Researcher: The target is an antibiotic biosynthesis monooxygenase from Pseudomonadota.

Target sequence: MTIGVVAKLKIKAGHEKEFETVFGELQAAVRANEPGTKQYDLFRSKTDPQTYVVMEQYADAAALDAHRKMPHMAATGPKLMPLLDGAPVIEASDKIS

Starting nanobody, numbered sequentially like the target: EVQLVESGGGTVQPGGSLRLSCEVSGTGFTPLFMGWDRQAPGKQRELVATIFNNGDKVYADSVKGRFAISRDKDKNTVYLEMNNLKPEDTAVYYCDVFPSNLARGYTGFSWGQGTQVTVSS

Predicted structure:
């Protein structure tokens, strides 16, 4: 069962460009190394320039677990988390169609 | 910094039930997600179930419909109800947690010591 994940991130004011650069590096690593990750895309809120949405799809629960435990995830976390203004809001869903 | 204590493992016959508990402690600790992994002899550790901070749940396909994850928000305790147990469920079950508290630094996943579940006739 394909799993969709939506992560809403608030970025500290003035750090939006740095966040986009760090995320771009992470996205490239995900695309190169995670065949089970079917979507890993960054979107910016149309109404709040500090708010971003990551739209993610995983082939199954094992692919989601593998993604969370990849070395590039561990390497990027320390660069990414300090840029966040508060905890991420994450929702998981089953793909129906 | 974070302590995880699993309990509730044991030996049951096929078709039996068990309930695992994991108490998570640590000053100022707030989980982003909590869950259970397992490792059978000679196999890689695998995800069993995870629960996100909003209550959303993800299960491995092999346990879907038989296992149920839940948590007690007040006690930082996560549970795994295991029903209709099969010999292939035999493994050491590990509780895991990922913190959301950025003020305490980024430490990644933490795992407990594990609790043995054995399903045999």
């Amino acid at each position: 069962m394909t799993i969709g994940v939506v992560a809403k991130l608030k970025i500290k004011a003035g750090h939006e460009k740095e966040f986009e650069t760090v995320f771009g590096e992470l996205q490239a690593a995900v695309r190169a190394n995670e065949p089970g990750t079917k979507q890993y895309d960054l979107f910016r809120s149309k109404t709040d320039p500090q708010t971003y949405v990551v739209m993610e799809q995983y082939a199954d629960a094992a692919a989601l677990d593998a993604h969370r435990k990849m070395p590039h995830m561990a390497a990027t976390g320390p660069k990414l988390m300090p840029l966040l203004d508060g905890a991420p809001v994450i929702e998981a869903s089953d793909k129906i169609s | 910094e974070v302590q995880l204590v699993e309990s509730g493992g044991g030996t049951v016959q096929p078709g039996g039930s068990l309930r695992l508990s994991c108490e998570v402690s640590g000053t100022g600790f707030t989980p982003l997600f909590m869950g259970w992994d397992r490792q059978a002899p000679g196999k890689q550790r695998e995800l069993v179930a995870t629960i996100f901070n909003n209550g959303d749940k993800v299960y491995a396909d092999s346990v879907k419909g038989r296992f149920a994850i839940s948590r007690d928000k007040d006690k930082n305790t996560v549970y795994l109800e295991m029903n209709n147990l099969k010999p292939e469920d035999t493994a050491v079950y590990y509780c895991d947690v990922f913190p959301s508290n950025l003020a305490r630094g980024y430490t990644g996943f933490s795992w407990g010591q594990g609790t043995q579940v054995t399903v045999s006739s």

All structures and binding effects here come from computed models of the complex, not from measurements.

What does Asn53Ser/Thr107Trp do? The binder's Asn53 grazes target Pro88 and Ile90, while Thr107 has no stable contact.

Modeller: It is predicted to boost binding and becomes the parent sequence. Ser53 makes no lasting contact, but Trp107 lies against target Gly77 and Met81. Its broad ring probably covers helical surface that threonine cannot reach, though the mutations are not tested separately.

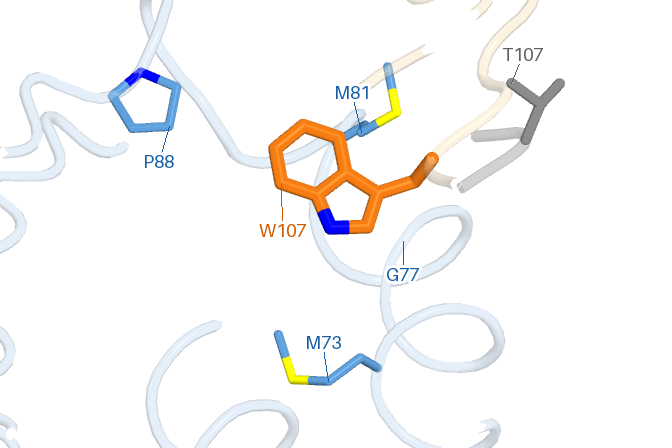
Thr107Trp near target Gly77 and Met81, with the old side chain gray, the new one orange and target residues blue. In every panel, a dashed line is a polar contact in that particular model; the discussion ignores those that don't recur across predictions.

Researcher: And Phe33Tyr/Trp107Glu? Phe33 rests on target Arg68, and Trp107 on that helical patch.

Modeller: The predicted effect is negative, so the parent stays. Tyr33 still meets Arg68, whereas Glu107 finds no partner. A carboxylate likely suits this nonpolar patch poorly.

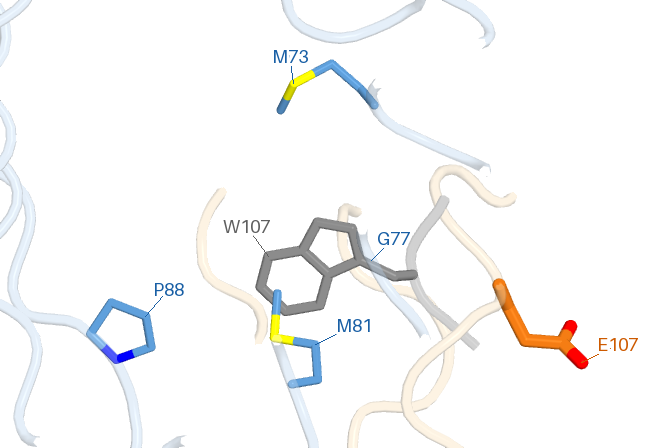
Trp107Glu beside target Gly77 and Met81.

Researcher: What about Asn54Leu/Val58His? Asn54 skims target Ile90 and Glu91, and Val58 sits against target Ala61 and Leu64.

Modeller: It underperforms badly in silico and is dropped. No reliable pose emerges, so contacts cannot explain the result. Histidine may be too bulky and polar for valine's spot.

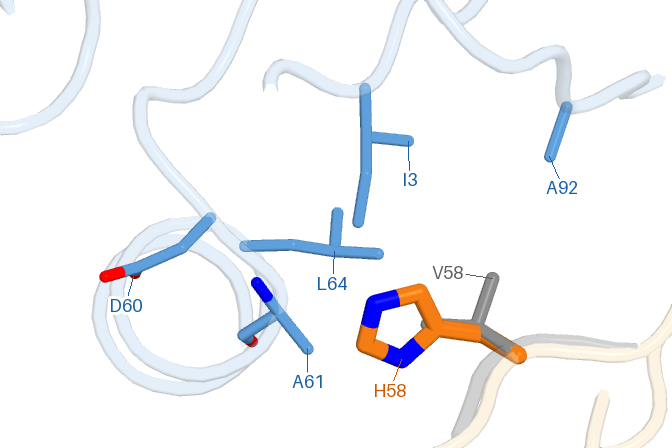
Val58His overlaid on the parent's pose, near target Ala61 and Leu64.

Researcher: How does Phe52Ser/Asp56Gly/Leu102Gln fare? Phe52 covers target Ile90 and Ala92, Asp56 hydrogen-bonds to Ala92's backbone, and Leu102 touches target Met81.

Modeller: The modelled interaction gets much weaker, and the parent stands. Ser52 retains Ile90, but Gly56 loses the hydrogen bond and Gln102 comes away from the target. Giving up both polar and nonpolar contacts probably adds up.

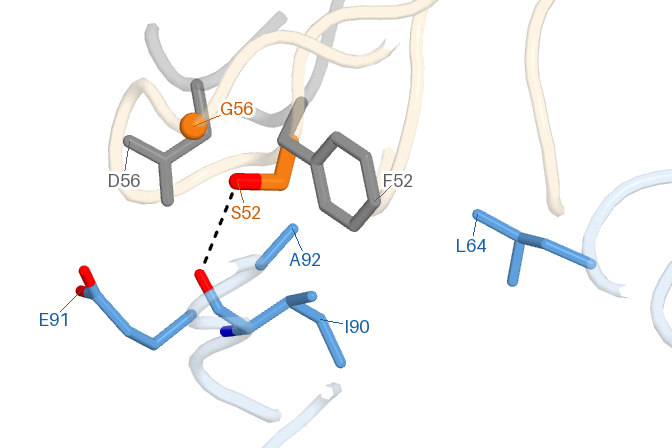
Phe52Ser and Asp56Gly beside target Ile90 and Ala92.

Researcher: Take Phe33Tyr/Phe52Thr/Ser100Val. The phenylalanines meet target Arg68, Ile90 and Ala92 as before, and Ser100 has no regular partner.

Modeller: This design is predicted to bind more tightly and is the new parent. Tyr33 adds target Ile90, and Val100 reaches target Ala87. Thr52 packs against Ile90 and hydrogen-bonds to its backbone, which the binder's Ser53 now also bonds to. Small polar side chains may let CDR2 settle along this strand, but no mutation earns sole credit.

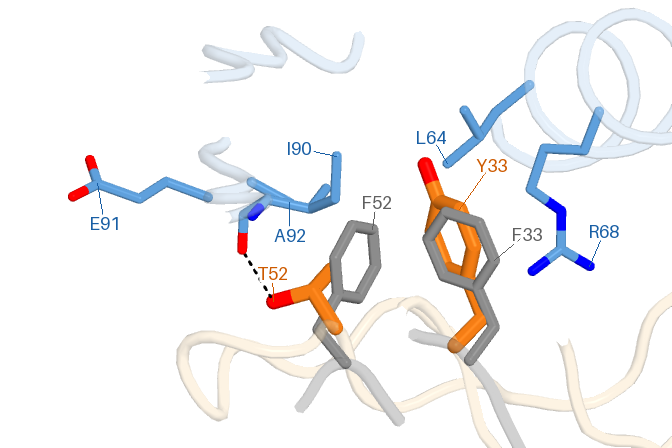
Phe52Thr and Phe33Tyr with target Arg68 and Ile90.

Researcher: Then Thr52Ile/Asn54Thr/Tyr59Asn? Thr52 holds target Ile90, Asn54 hydrogen-bonds to target Ile90 and Glu91, and Tyr59 brushes target Ala61.

Modeller: Predicted binding is essentially unchanged, so the parent remains. Ile52 keeps the packing without the hydrogen bond, Thr54 bonds to Ile90's backbone, and Asn59 stays peripheral. New contacts from the binder's Trp107 to target Leu84 and Pro88 may offset the losses.

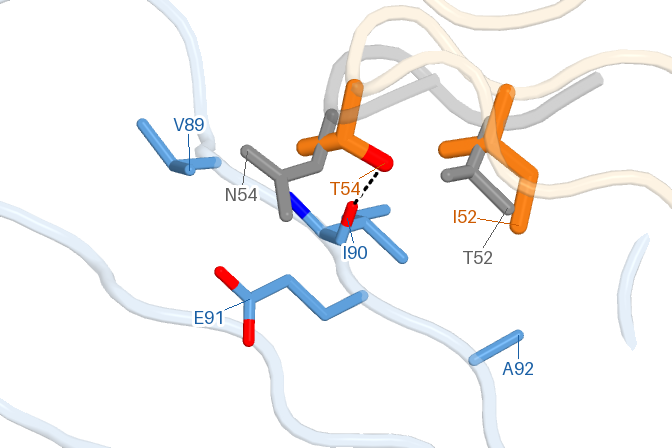
Asn54Thr and Thr52Ile along target Val89 to Ala92.

Researcher: What happens with Leu102Thr/Trp107Arg? Leu102 touches target Met81, Leu84 and Gly86. Trp107 lies on target Gly77, Leu80 and Met81 and hydrogen-bonds to target Met73's backbone.

Modeller: It performs about equally in silico and is not adopted. Both new residues lose contact, but the binder's Phe98, Asn101 and Tyr106 pick up target Arg68, Met81 and Gly77, respectively. CDR3 apparently compensates by rearranging.

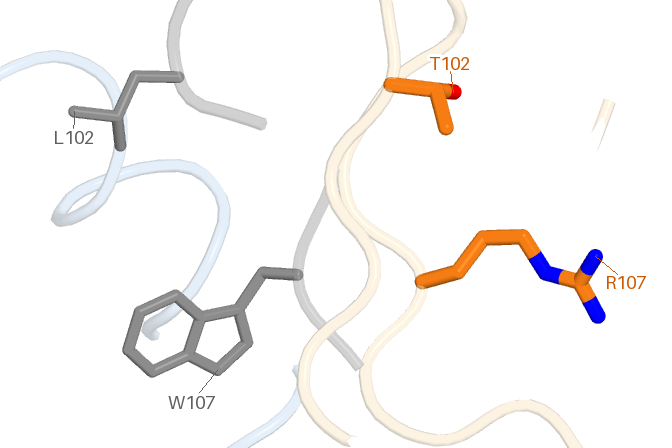
Trp107Arg and Leu102Thr, with the old binder overlaid on the new pose and no target residue close enough to draw.

Researcher: And Thr50Arg/Tyr106Leu? Thr50 hydrogen-bonds to target Arg68, while Tyr106 hardly reaches target Met81.

Modeller: That is predicted to diminish binding sharply and is discarded. There is no trustworthy pose to inspect, though a long, positive side chain beside Arg68 could cause crowding and repulsion.

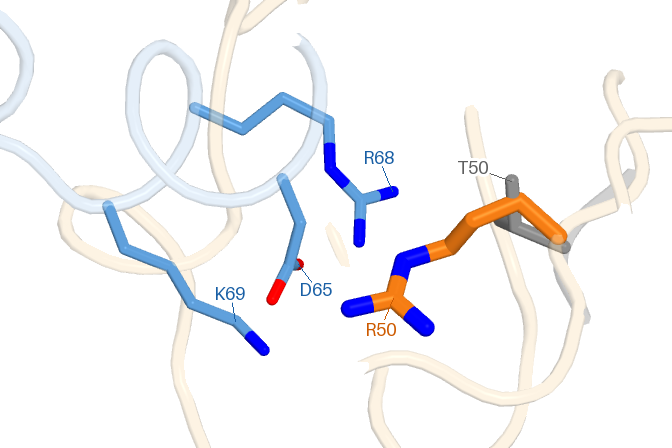
Thr50Arg overlaid on the parent's pose, near target Asp65, Arg68 and Lys69.

Researcher: Consider Pro99Ala/Phe109Asp. Pro99 has no persistent contact, and Phe109 leans on target Arg68 and Lys69.

Modeller: The modelled interaction gets stronger, making this the parent. Asp109 forms salt bridges with both basic residues, and the binder's Asp96 gains one with Arg68, despite sitting near target Asp65. Charge pairing is the likely reason, although Ala99, still without a partner, may help by relaxing the loop.

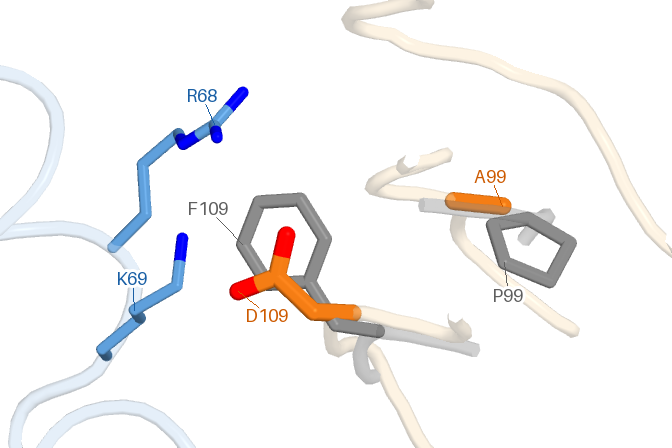
Phe109Asp and Pro99Ala with target Arg68 and Lys69.

Researcher: What of Thr52Trp/Asp56His/Val100Gly? Thr52 and Asp56 bond to the target backbone at Ile90 and Ala92, and Val100 now touches target Met81, Ala87 and Pro88.

Modeller: The predicted effect is strongly negative, so the parent is kept. The pose shifts, with Trp52 on target Ile3, Ala61 and Leu64, His56 detached and Gly100 barely engaged. The large ring may push CDR2 off the strand while glycine removes packing.

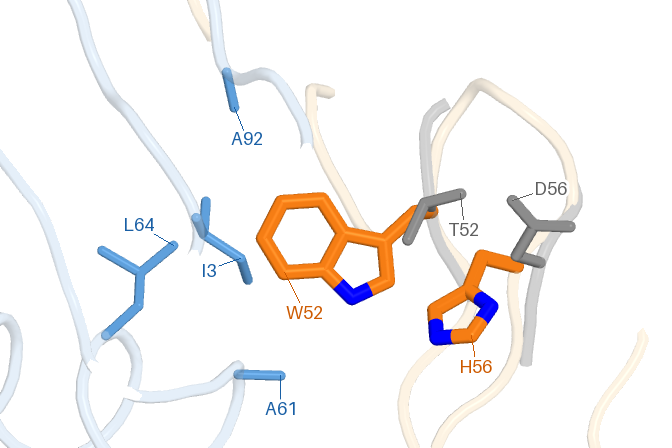
Thr52Trp and Asp56His near target Ile3, Ala61, Leu64 and Ala92, with the old binder overlaid on the new pose.

Researcher: How about Tyr59Lys/Tyr106Asp? Tyr59 only grazes target Ala61, and Tyr106 target Gly77 and Met81.

Modeller: Neither a gain nor a loss is predicted, and the parent stays. Both replacements remain at the fringe, which probably explains why charges are tolerated.

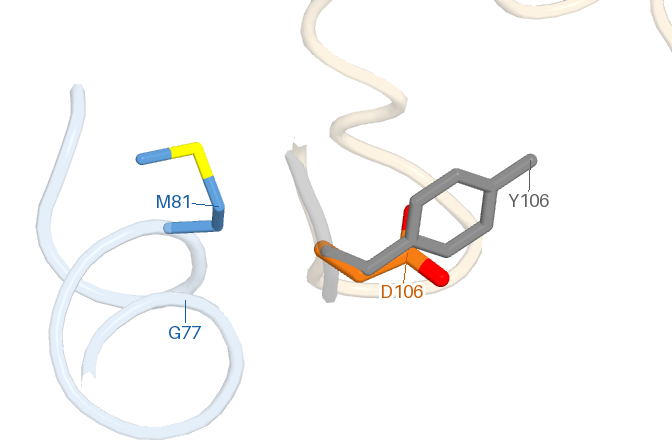
Tyr106Asp near target Gly77 and Met81.

Researcher: And Thr30Pro/Leu102Ile? Thr30 rests on target Ala87, and Leu102 on target Met81, Leu84 and Gly86.

Modeller: It is predicted to bind far more weakly and is set aside. Pro30 loses Ala87, as does the binder's Val100, and Ile102 misses Met81. Proline's rigidity or isoleucine's branching may disturb the fit around this target loop.

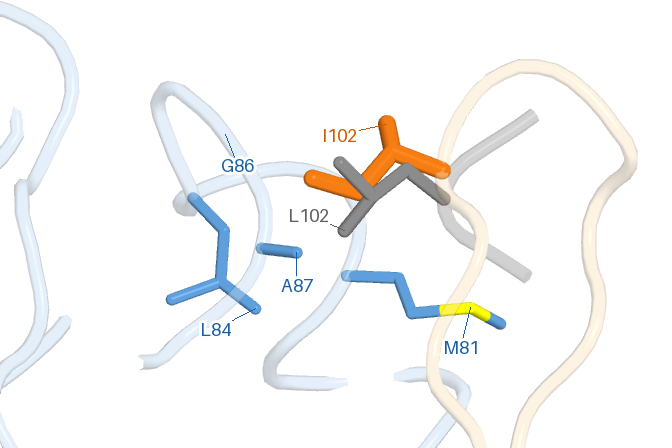
Leu102Ile with target Met81, Leu84 and Gly86.

Researcher: What does Ser53Ile/Asp109Glu do? Ser53 bonds to target Ile90's backbone, and Asp109 pairs with target Arg68 and Lys69.

Modeller: The modelled interaction holds roughly level, leaving the parent in place. Ile53 loses contact, while Glu109 preserves the salt bridges but approaches target Asp65. Either acid seems to serve, and Ser53's bond looks dispensable.

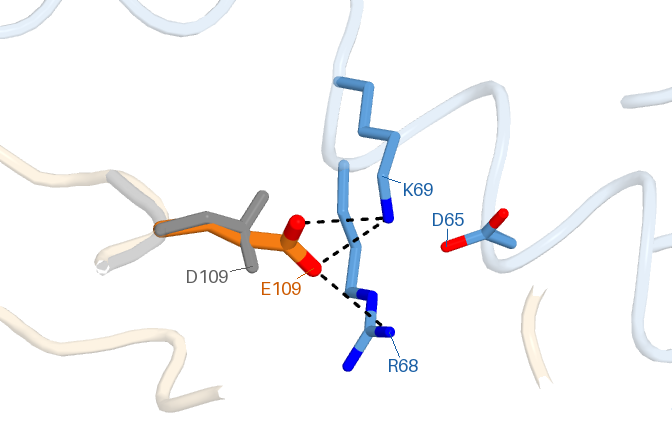
Asp109Glu with target Asp65, Arg68 and Lys69.

Researcher: Take Leu32Ile/Thr52Asn/Gly105Met. Leu32 covers target Pro88 and Ile90, Thr52 holds Ile90, and Gly105 skims target Gly77, Pro78 and Met81.

Modeller: This underperforms by a wide margin in silico and is not kept. Met105 packs against target Met81 and Pro82, but Ile32 loses Pro88, Asn52 scarcely touches the strand, and the binder's Ser53 and Asn54 lose bonds to Ile90's backbone. That loosening probably outweighs the added packing.

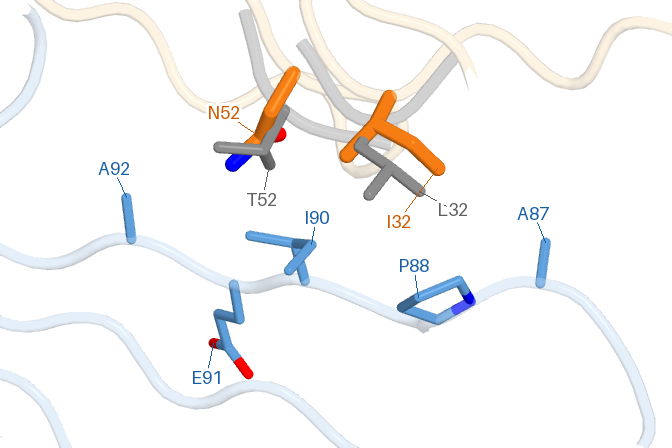
Thr52Asn and Leu32Ile near target Pro88 and Ile90.

Researcher: And Ser53Thr/Trp107Met? Ser53 bonds to target Ile90, while Trp107 bonds to target Met73 and packs against it, Leu80 and Met81.

Modeller: The predicted effect is neutral, so the parent carries on. Thr53 has no stable contact, but Met107 lies on target Met73, Thr76 and Met81. A flexible nonpolar chain can apparently replace the ring.

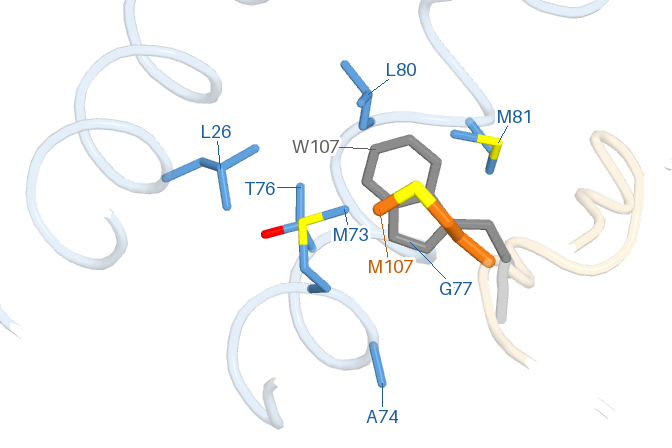
Trp107Met among target Met73, Thr76 and Met81.

Researcher: What about Tyr33Glu/Leu102Arg? Tyr33 spans target Leu64, Arg68 and Ile90, and Leu102 sits on target Met81, Leu84 and Gly86.

Modeller: The pair is predicted to diminish binding greatly and is dropped. Glu33 forms a salt bridge with Arg68 but abandons Leu64 and Ile90, and Arg102 makes only glancing contact. The charge pair probably cannot repay the lost nonpolar packing.

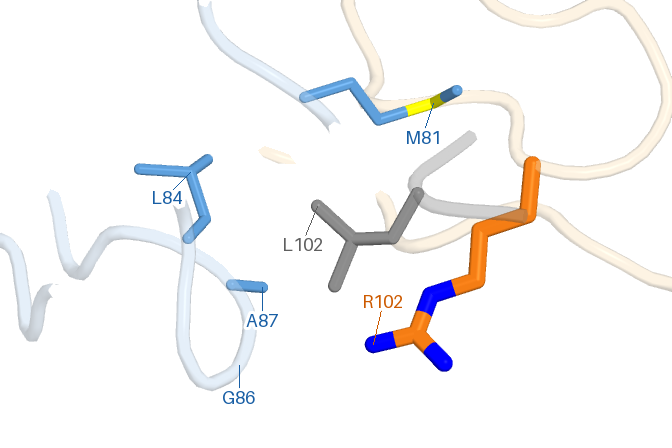
Leu102Arg near target Met81, Leu84 and Gly86.

Researcher: How does Asp56Phe/Phe98Gln/Asp109Glu fare? Asp56 bonds to target Ala92's backbone, Phe98 rests on target Arg68, and Asp109 pairs with Arg68 and Lys69.

Modeller: The modelled interaction weakens markedly, and the parent stands. Gln98 hydrogen-bonds to Arg68, and Glu109 keeps the salt bridges. Phe56 lies along target Ala92, Ser93 and Asp94 without a hydrogen bond, and the binder's Thr52 leaves Ile90. Since Glu109 is tolerated earlier, suspicion falls on the other mutations, especially Phe56.

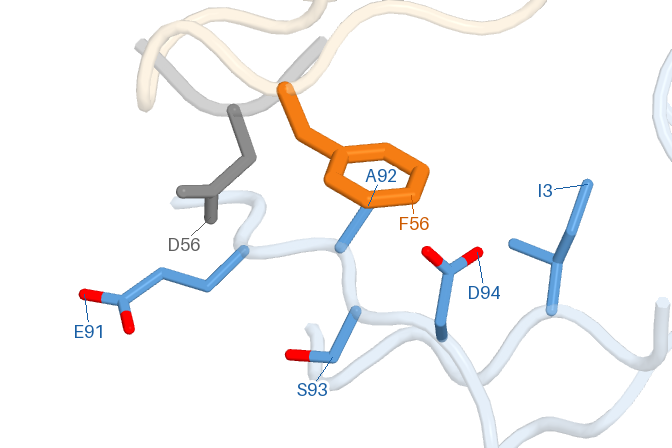
Asp56Phe along target Ala92, Ser93 and Asp94.

Researcher: Then Thr52Lys/Ser53Pro? Both original residues hydrogen-bond to target Ile90's backbone.

Modeller: Much weaker binding is predicted, so it is discarded. With no dependable pose, I can only suggest that lysine's length and proline's constrained backbone spoil CDR2's fit.

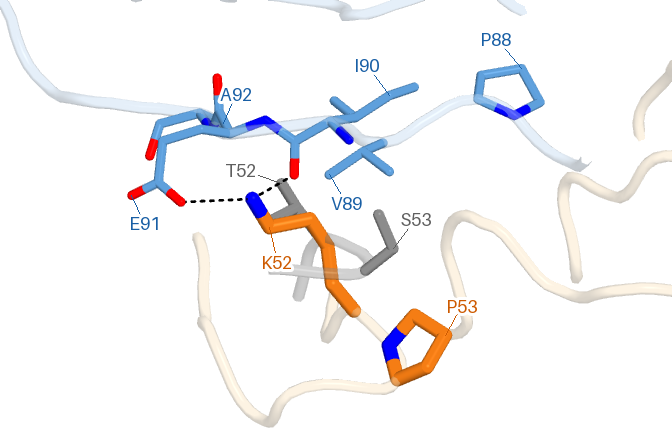
Thr52Lys and Ser53Pro overlaid on the parent's pose, along target Pro88 to Ala92.

Researcher: And Leu32Val/Tyr33Asp? Leu32 meets target Pro88 and Ile90, and Tyr33 target Leu64, Arg68 and Ile90.

Modeller: It underperforms heavily in silico, leaving the parent unchanged. Val32 retains only Ile90, and Asp33 hardly reaches Arg68 or Ile90. Both are probably too short to cover this surface.

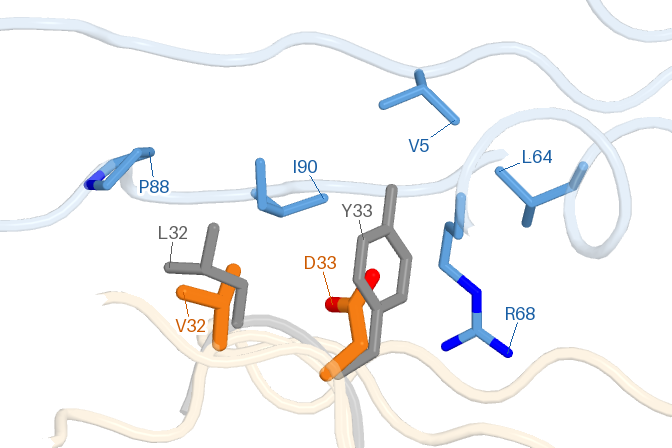
Tyr33Asp and Leu32Val near target Leu64, Arg68, Pro88 and Ile90.

Researcher: Which design is best overall?

Modeller: The one carrying Phe33Tyr/Phe52Thr/Asn53Ser/Pro99Ala/Ser100Val/Thr107Trp/Phe109Asp. It is predicted to bind far more tightly than the starting nanobody, with a confidently modelled interface.

Final sequence: EVQLVESGGGTVQPGGSLRLSCEVSGTGFTPLYMGWDRQAPGKQRELVATITSNGDKVYADSVKGRFAISRDKDKNTVYLEMNNLKPEDTAVYYCDVFAVNLARGYWGDSWGQGTQVTVSS

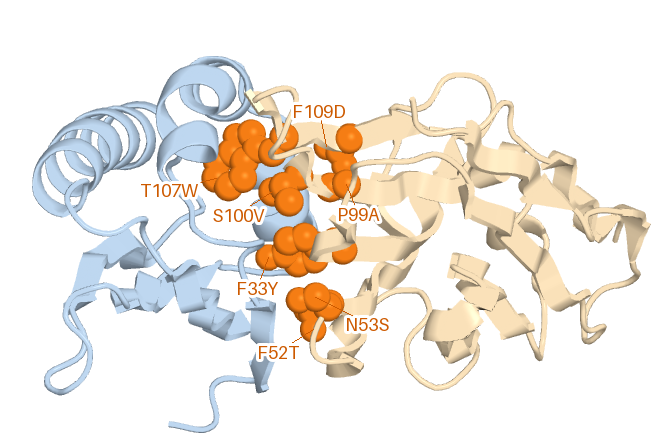
The final complex, with the target pale blue, the binder pale orange and side chains that differ from the start as orange spheres.

Researcher: What does this target want from a binder?

Modeller: Along the target's Ile90 to Ala92 strand, the predictions favor compact hydrogen-bonding residues, namely the binder's Thr52, Asn54 and Asp56, flanked by nonpolar packing from Leu32, Tyr33 and Val58. Around target Met81, they favor the binder's Val100, Leu102 and either tryptophan or methionine at 107, though CDR3 can sometimes compensate for losses. Opposite target Arg68 and Lys69, they favor an acid at binder position 109, alongside Asp37 and Asp96.

Binder positions 53, 59 and 106 tolerate some variety. The predictions discourage long or bulky residues at 52, acids at 33, arginine at 50, replacing Asp56, and prolines at 30 or 53, although each of these is judged only in combination with other mutations.